# An antibody on the active-site face of a bacterial redoxin

The surface in question is a shallow patch with two characters. One side shows an exposed tryptophan and several acidic side chains. The other is a short helical stretch with greasy and polar residues side by side. The target is a redoxin domain-containing protein from Bacteria, and the binder is an antibody Fv whose VH covers mostly the acidic side and whose VL covers the helix.

Target sequence: MTSSWKRSAATLAVFVITLAGCASQAQKGLEKPPSSKPASTRNAAPNFTLKDVDGKPVSLADYKGKVVLLNFWATWCGPCKIEIPWFIEFQKTYKDKGFTVIGVALDDEGWEAVKPYISDKQVNYPVVTGTTAVEQLYGGIDALPTTFIIDKEGRIANTHVGLVSRKEYESDINELLQ

Starting antibody, VH and VL: VH: QVQLQQSGADLVRPGASVKLSCTASGFLLAFFRLHWVKQRPEQGLEWIGRITAQSSGTKYAPKFQDKATLTADTSSNTAYLQLSSLTSEDTAVYYCGRLSSDDSWGQGTTLTVSS VL: DIVMTQSQKLMSTSVGDRVSITCKASQIVDIIVAWYQQKPGQSPKPLIYLASKRYTGVPDRFTGSGSGTDFTLTINNVQSDDLADYFCLQNYVLSYTFGAGTKLELK

The predicted pose of the binder on its target:
Amino acid sequence: MTSSWKRSAATLAVFVITLAGCASQAQKGLEKPPSSKPASTRNAAPNFTLKDVDGKPVSLADYKGKVVLLNFWATWCGPCKIEIPWFIEFQKTYKDKGFTVIGVALDDEGWEAVKPYISDKQVNYPVVTGTTAVEQLYGGIDALPTTFIIDKEGRIANTHVGLVSRKEYESDINELLQ
Amino acid sequence: QVQLQQSGADLVRPGASVKLSCTASGFLLAFFRLHWVKQRPEQGLEWIGRITAQSSGTKYAPKFQDKATLTADTSSNTAYLQLSSLTSEDTAVYYCGRLSSDDSWGQGTTLTVSS
Amino acid sequence: DIVMTQSQKLMSTSVGDRVSITCKASQIVDIIVAWYQQKPGQSPKPLIYLASKRYTGVPDRFTGSGSGTDFTLTINNVQSDDLADYFCLQNYVLSYTFGAGTKLELK
């Protein structure tokens, strides 16, 4: 019996422990490319209360406990129109998991422009018309689309200016729903 | 690197019209709202209005509703302020500006209305 | 329209002093007030937004405070370069309105 056989048995025991550690590390590694800020660096999302198309009040503070995708958009904004079908699907997929989209439309015409659009596209999430005050609270909204990903504690975890991929949004949402 | 370059000083007669320009560099005007502000000595700053360049949507202060017309040409990255039926009260410096988190102002255009 | 009142038209001070410039809104404007500096022959330059946040590049000796209707711009350790007019702006609602300005001059 060579000494290599006894070393093989000891190596088998070490491999068992190593495999358990590797599986744990591999699972953590798959969760590591976060696009979100660390929770300790997040600022509170400014509150607002605005009315939807039916005159029902929508307050951001009422969504604490949910992940919120807050999307500033307009009916004339081409890149916004690319994202809206994704947000409709996110609402279907994640709504019952503690998630919502909120659309803030910035059309100068208000509901005259926005109402036909959201009806035609069958938008399934809350939409409100924005005010200059809300735009300023969120930094002035320099470009459209601008989207804030808000954690369950009502803090801004990420900000997207311009068009980003569906995959980036899904990564943000899933990270914060954990 | 955000810059707003305004057209040069202008001298015009009462009753005429004038069109002042504001050309953006370092950003695409199409995605922004641009504001116009009037300044006379001793009168301070007065907000004229704003334009959403991509949609051509405009909002005006009531005082300027019948005086000013805001337009934009996104292909030349340029916004315009047209002033009509000029009087001595229109003699002022006119600014364009982005009044946002990356606030920037053009250098101003001096308009003189004199007979 | 919301009237923004700067009751101090002119203030004289010395280098190293602390100066407070006030602005009062005729209606509640939350924290949505900005402050601008303007030197002779120049366009207005932004200092403060959302009542208290400094624009990029603004020295920390400029501070803003207030909410509701009462707002203050404070200049600590005044420098000779701070000789200018100072304006508040409400950008809470359209039409935007400016204060009449406070001129800061050095003794």

Residues are numbered sequentially along each chain. On the target, W76 and P79 belong to the WCGPC motif typical of thioredoxin-like active sites. In the starting design, VH R33 and R50 formed salt bridges with target D108, and R33 also reached E135. VH T52, Q54 and S55 packed on W76, while R98 paired with D142. VL I31, I32 and L50 covered L137, and VL Y92 and Y96 lay along T132, A133 and Q136.

All structures and binding outcomes here were computed, not measured. Each step was compared with the current lead, which at first was the starting design.

## Step 1: VH F32→K

VH F32→K binding outlook: likely positive. In the starting design, F32 in CDR-H1 packed on target D142. K32 packed on the same residue, and a close approach between VH D102 and D142, two like charges, no longer appeared. A plausible reason is that a positively charged lysine sits more comfortably beside an acid than a greasy ring does. K32 was carried into the current lead.

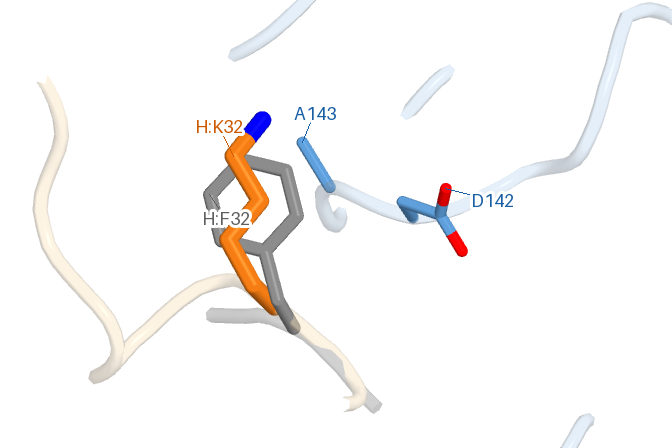
VH F32→K beside target residues D142 and A143, with the old side chain in gray, the new one in orange and the target's residues in blue. Here and below, any dashes link polar atoms that lie close in one sampled model; the text counts only contacts that most of the models share.

## Step 2: VH K32→G, VH R33→K and VL N91→L

Here's my read on this trio: probably a gain in affinity. G32 hardly reached D142, so the lysine's contact was given up. K33 kept the salt bridge to target E135 but not R33's hydrogen bond to the backbone of L106. In CDR-L3, L91 packed on Q136 as N91 had. Elsewhere, the backbones of VH F31 and S101 now hydrogen-bonded to those of L144 and G139, and VH R98 packed on D142. Perhaps small, flexible glycine let the loop settle closer, but the three mutations were not separated. All three joined the current lead.

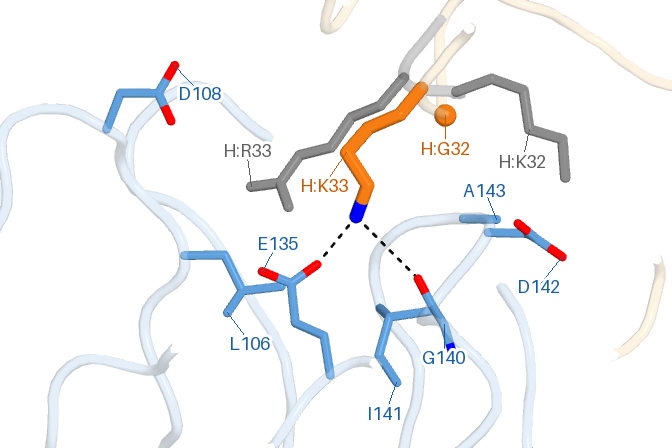
VH R33→K and K32→G, with target residues L106, D108, E135, G140, I141, D142 and A143.

## Step 3: VH Q54→K, VH G57→S and VH D102→N

Now, when it comes to these three mutations, predicted binding to the target got better. K54 packed on W76, just as Q54 had. G57 had made only slight contact with D108, whereas S57 packed on it and added a hydrogen bond. In CDR-H3, D102 had again been sitting near D142 with the same negative charge; N102 formed a hydrogen bond there instead. Removing that repulsion probably helped, though the step can't say how much each mutation gave. The current lead took on all three.

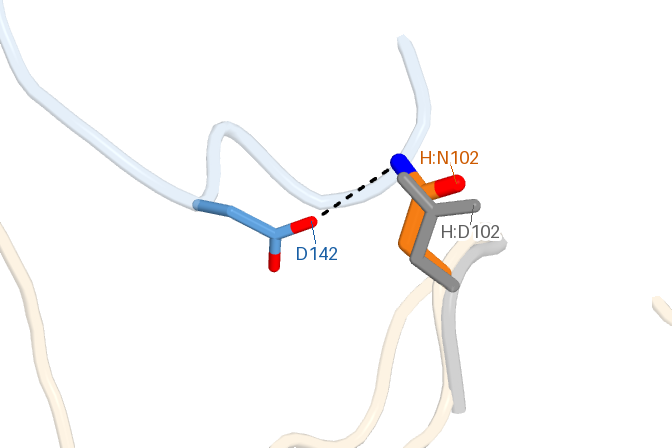
VH D102→N, drawn with target residue D142.

## Step 4: VH S55→L, VL Y92→E and VL L94→S

The binding outlook for S55→L, Y92→E and L94→S together: likely strongly negative. In the lead, VH S55 packed on W76, VL Y92 packed on A133 and shared a backbone hydrogen bond with it, and VL L94 made only marginal contact with T132. With the changes in, the model could not place the antibody reliably, so there were no new contacts to read. One possible culprit is E92, which put a charge where an aromatic ring had packed on alanine. The current lead was unchanged.

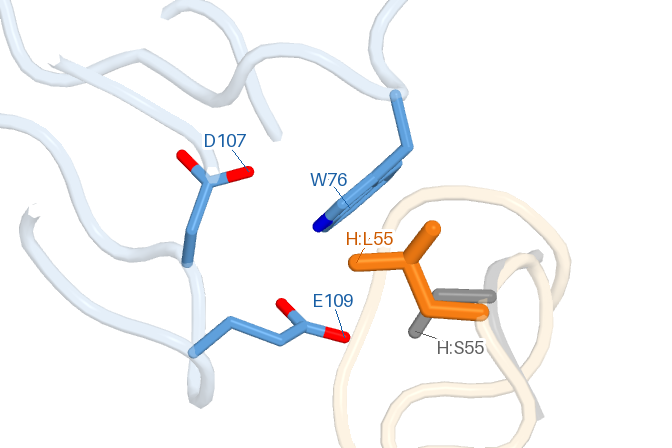
VH S55→L laid onto the earlier design's pose, near target residues W76, D107 and E109.

## Step 5: VL I32→D

Here's my read on VL I32→D: probably a large loss in affinity. I32, in CDR-L1, packed on A133, Q136 and L137, at the center of the light chain's greasy contact. D32 left the model without a trustworthy pose. This mutation was made alone, so the predicted drop belongs to it. The likely reason is that a charged aspartate is poorly suited to a spot lined by alanine and leucine. I32 stayed in the lead.

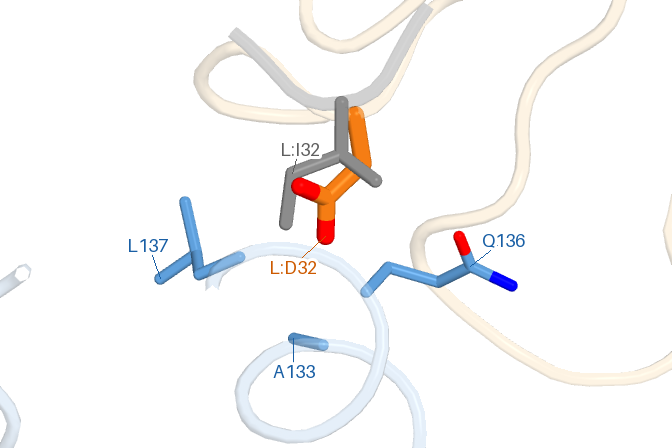
VL I32→D laid onto the earlier design's pose, with target residues A133, Q136 and L137.

## Step 6: VH S55→Y, VL D30→E and VL Y96→R

Now, when it comes to this combination, predicted binding to the target got worse. VH Y55 still packed on W76 and even gained a hydrogen bond to its backbone. VL E30, like D30, was only loosely near L137. VL Y96 had packed on T132 and hydrogen-bonded to Q136, but R96 made only faint contact with either. VH S101 turned from G139's backbone toward Q136, and VH S57 lost its packing on D108. Replacing a tyrosine with a charged arginine may have unsettled this edge, but the mutations came together. The lead stood.

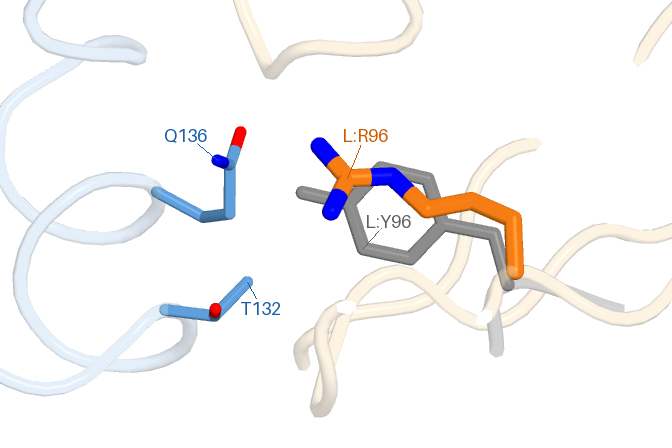
VL Y96→R, with target residues T132 and Q136.

## Step 7: VH L99→F, VH S100→D and VL Y96→K

The binding outlook for L99→F, S100→D and Y96→K: likely negative. S100 had hydrogen-bonded to D142, whereas D100 packed there with a matching negative charge. The backbone of residue 99 kept its hydrogen bond to Q136 and added one to D142. VL K96 lost the bond to Q136 and most of the contact with T132. The pose shifted too. VH K33 and H35 gained hydrogen bonds to D142, while N102 lost its own and S101 kept only its backbone pairing with G139. Acid facing acid is a reasonable suspect, though not an isolated one. The lead did not change.

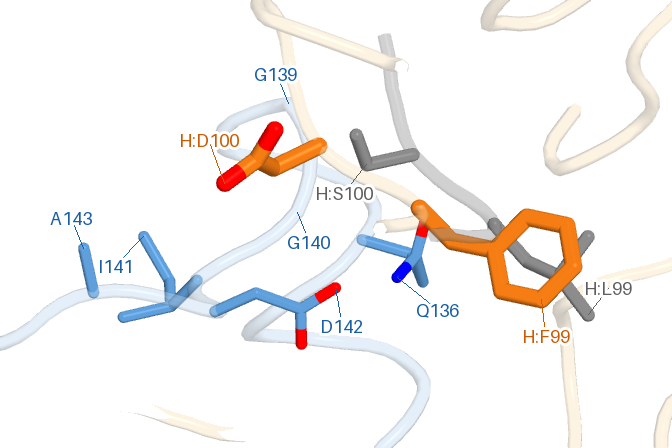
VH S100→D and L99→F, with target residues Q136, G139, G140, I141, D142 and A143.

## Step 8: VH S55→D, VL Y92→F and VL Y96→R

Here's my read on this set: probably a loss in affinity. VH D55 still packed on W76, and VL F92 kept both the packing and the backbone hydrogen bond at A133. VL R96, however, gave up Y96's hydrogen bond to Q136 and nearly all its contact with T132. As in step 6, VH S101 swung toward Q136 and S57 stopped packing on D108. The charge at VL 96 is again a candidate cause, with D55 not ruled out. The lead held.

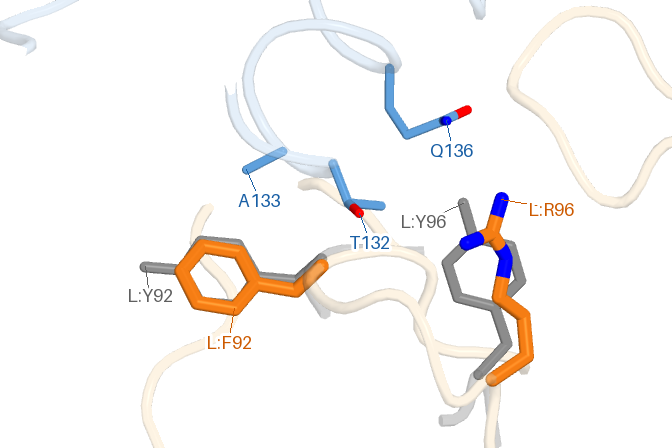
VL Y92→F and Y96→R, with target residues T132, A133 and Q136.

## Step 9: VH R98→G, VL L50→F and VL Y92→R

Now, when it comes to these three, predicted binding to the target got much worse. VH R98 had packed on D142 and formed a salt bridge with it, VL L50 had packed on L137, and VL Y92 had covered A133. None of the replacements could be assessed, because the model found no dependable arrangement. Glycine has no charge to offer D142, which may explain part of the drop, but three contact positions changed at once. The lead stayed put.

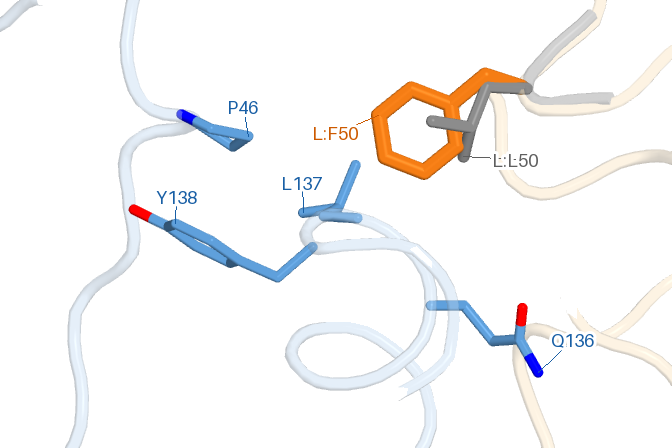
VL L50→F laid onto the earlier design's pose, near target residues P46, Q136, L137 and Y138.

## Step 10: VH L34→M, VH S101→K and VL S95→P

The binding outlook for L34→M, S101→K and S95→P: likely neutral. VH 34 and VL 95 had no lasting contact with the target before or after. VH S101 had used its side chain to hydrogen-bond to G139's backbone. K101 lost that bond but kept the packing and the backbone-to-backbone pairing, which probably preserved most of the contact. The lead was kept.

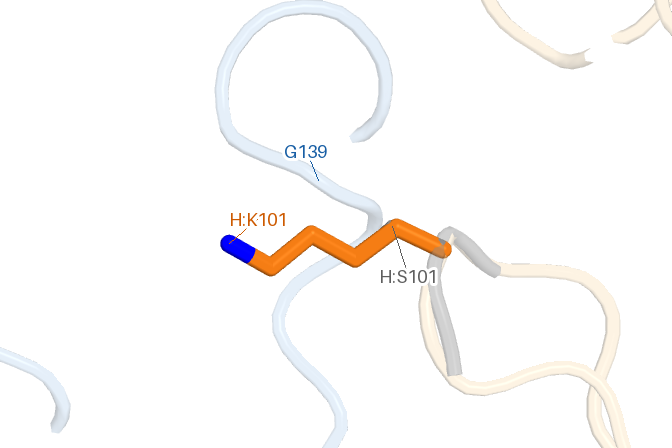
VH S101→K at target residue G139, with the old binder laid onto the new pose.

## Step 11: VL V93→E

Here's my read on VL V93→E: probably no real difference. V93 lay at the fringe of the interface, just within reach of T132, and E93 was in much the same position. With so little contact at stake, even a new negative charge probably had little to act on. The lead kept V93.

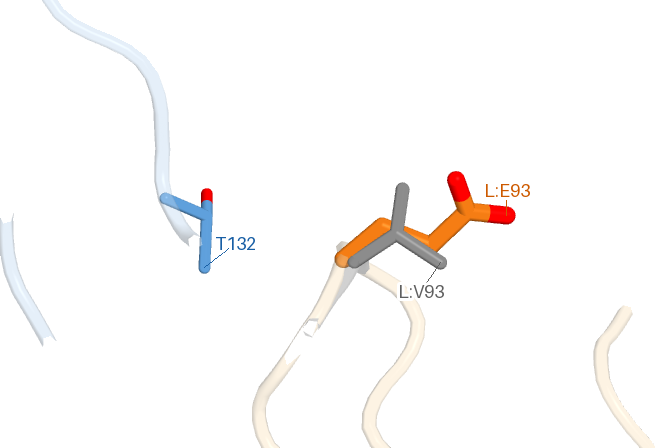
VL V93→E, with target residue T132.

## Step 12: VL D30→N

Now, when it comes to VL D30→N, predicted binding to the target stayed where it was. D30 in CDR-L1 made slight contact with L137, and N30 made none that lasted. The charge was probably not doing useful work beside a greasy leucine. D30 remained in the lead.

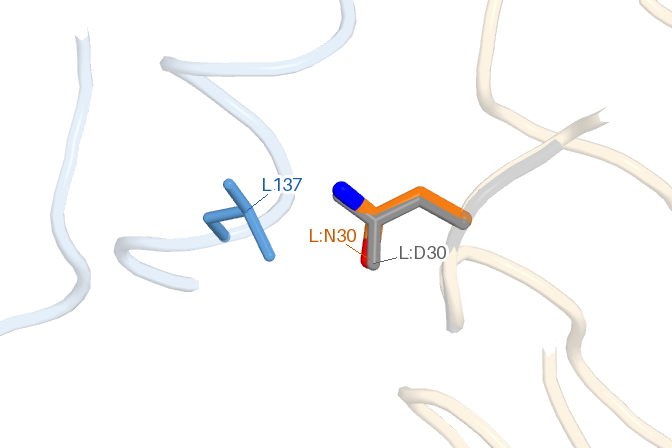
VL D30→N, with target residue L137.

## Step 13: VH R50→S, VH L99→V and VL L50→I

The binding outlook for R50→S, L99→V and VL L50→I: likely strongly negative. VH R50 had formed a salt bridge with D108, and S50 touched nothing on the target consistently. V99 kept its backbone hydrogen bond to Q136, and VL I50 still packed on L137. Nearby, VL Y92 moved its backbone bond from A133 to T132, and VL Y96 lost its bond to Q136. Losing the positive charge opposite D108 is the most likely reason, though the mutations were not tested apart. The lead survived.

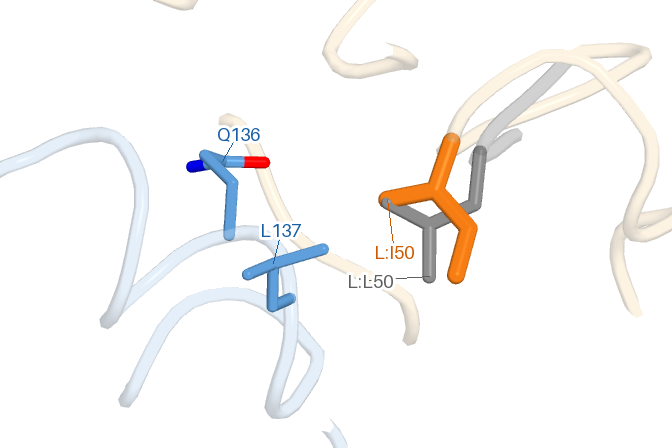
VL L50→I, with target residues Q136 and L137.

## Step 14: VH T52→V, VH L99→M and VL L91→V

Here's my read on this group: probably no real difference. The pose shifted, yet V52 packed on W76 as T52 had, M99 kept the backbone hydrogen bond to Q136, and VL V91 packed on Q136 as L91 had. Each swap left a side chain able to do the same job, which probably explains the level result. The lead was retained.

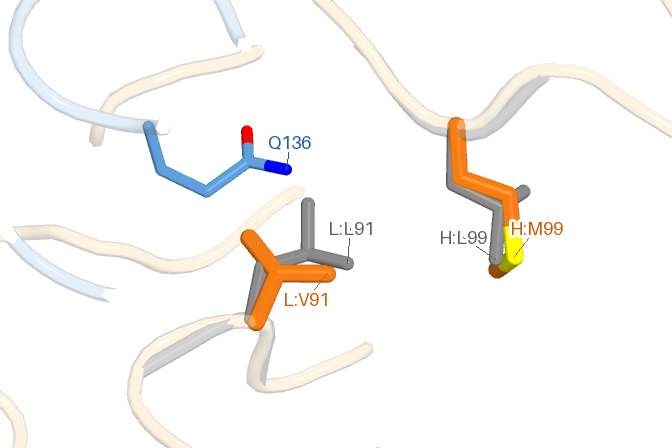
VL L91→V and VH L99→M at target residue Q136, with the old binder laid onto the new pose.

## Step 15: VH T58→A, VH L99→F and VL Y96→L

Now, when it comes to this trio, predicted binding to the target stayed where it was. VH 58 was only marginally in contact with D108 either way, and F99 kept its backbone bond to Q136. VL L96 lost Y96's hydrogen bond to Q136 and most of its contact with T132. An uncharged, greasy side chain seems to be tolerated here. The lead kept Y96.

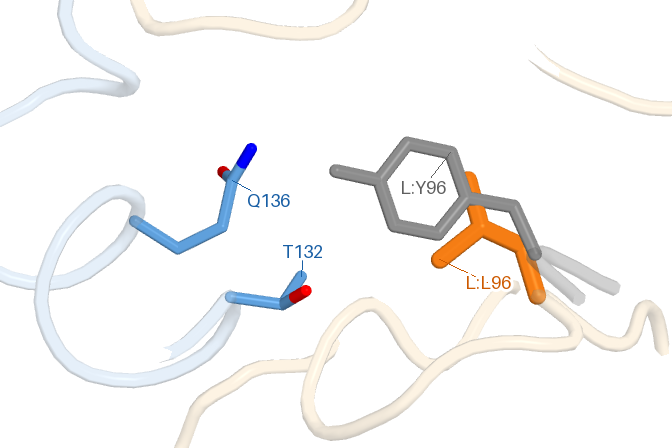
VL Y96→L, with target residues T132 and Q136.

## Step 16: VH F31→Y, VH T52→I and VH S56→G

The binding outlook for F31→Y, T52→I and S56→G: likely neutral. Y31 gave up F31's packing on A143 but still packed on P79 and kept the backbone pairing with L144. I52 packed on W76, and position 56 had no steady contact to lose. Tyrosine is aromatic like phenylalanine, which probably helped hold the contact with P79. The lead remained.

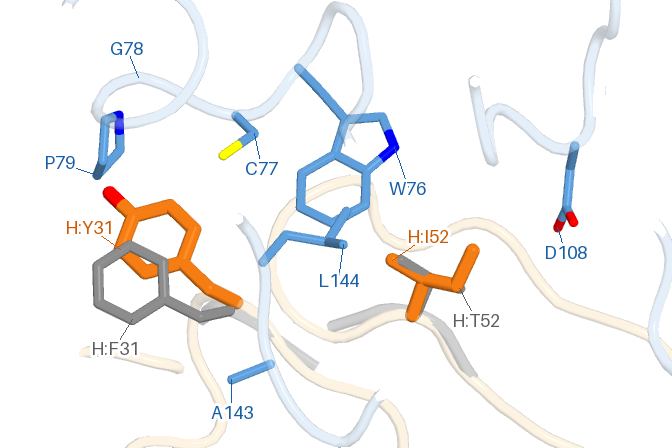
VH F31→Y and T52→I, with target residues W76, C77, G78, P79, D108, A143 and L144.

## Step 17: VH F31→Y, VH L34→M and VL Y96→L

Here's my read on this last set: probably no real difference. Y31 again kept P79 and L144 but not A143, M34 stayed clear of the target, and VL L96 again lost the bond to Q136. The pose shifted as well. The lost contacts suggest a cost that the prediction did not show, and the remaining contacts don't explain why.

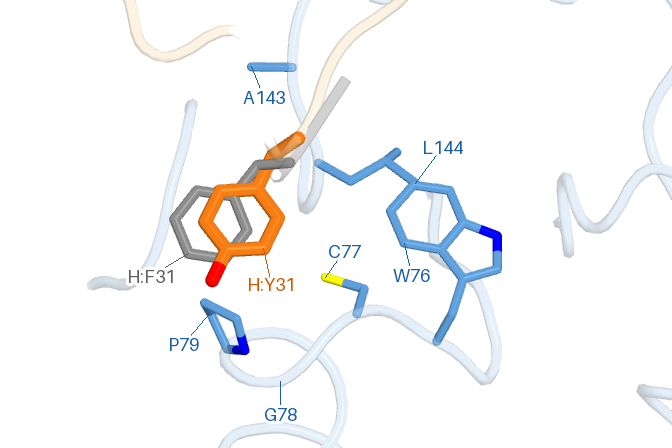
VH F31→Y, with target residues W76, C77, G78, P79, A143 and L144.

## The design that came out ahead

The best design was the lead from step 3, with G32, K33, K54, S57 and N102 in VH and L91 in VL. It was predicted to bind far better than the starting antibody, through a confidently modelled interface.

Final antibody, VH and VL: VH: QVQLQQSGADLVRPGASVKLSCTASGFLLAFGKLHWVKQRPEQGLEWIGRITAKSSSTKYAPKFQDKATLTADTSSNTAYLQLSSLTSEDTAVYYCGRLSSNDSWGQGTTLTVSS VL: DIVMTQSQKLMSTSVGDRVSITCKASQIVDIIVAWYQQKPGQSPKPLIYLASKRYTGVPDRFTGSGSGTDFTLTINNVQSDDLADYFCLQLYVLSYTFGAGTKLELK

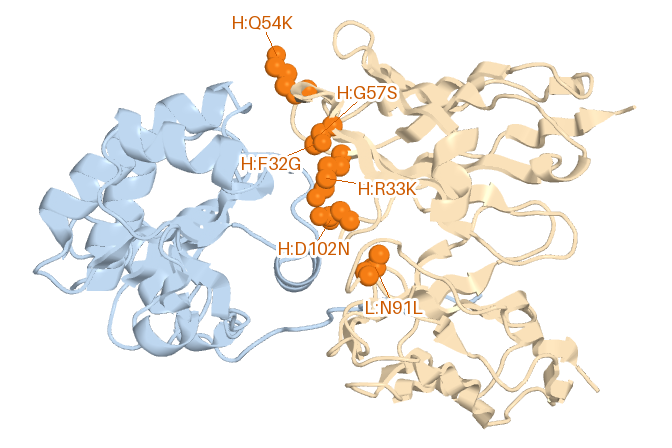
The whole final complex, with the target in pale blue, the binder in pale orange and the side chains that differ from the start as orange spheres.

## What this target wants from a binder

The predictions favor positive charge from VH against the target's acids: R50 for D108, K33 for E135 and R98 for D142. Replacing R50 or R98 went with large predicted losses, though always alongside other mutations. Around D142, they favor uncharged polar side chains at VH 100 and 102. Aspartate there brought like charges together.

W76 wants simple packing. Threonine, valine and isoleucine all served at VH 52. Serine is the safer choice at VH 55, since leucine, tyrosine and aspartate appeared only in losing combinations. VH 99 works through its backbone, so its side chain has some freedom.

On the light chain, the clearest lesson is to keep VL 32 greasy, because aspartate alone was enough for a large predicted loss. VL I31 and L50 face the same leucine, L137, and probably call for similar side chains. VL 92 favors an aromatic ring over A133. VL 96 accepted tyrosine or leucine, while arginine and lysine appeared only in combinations that fared worse. Changes at the rim, such as VL 30 and 93, are expected to matter little.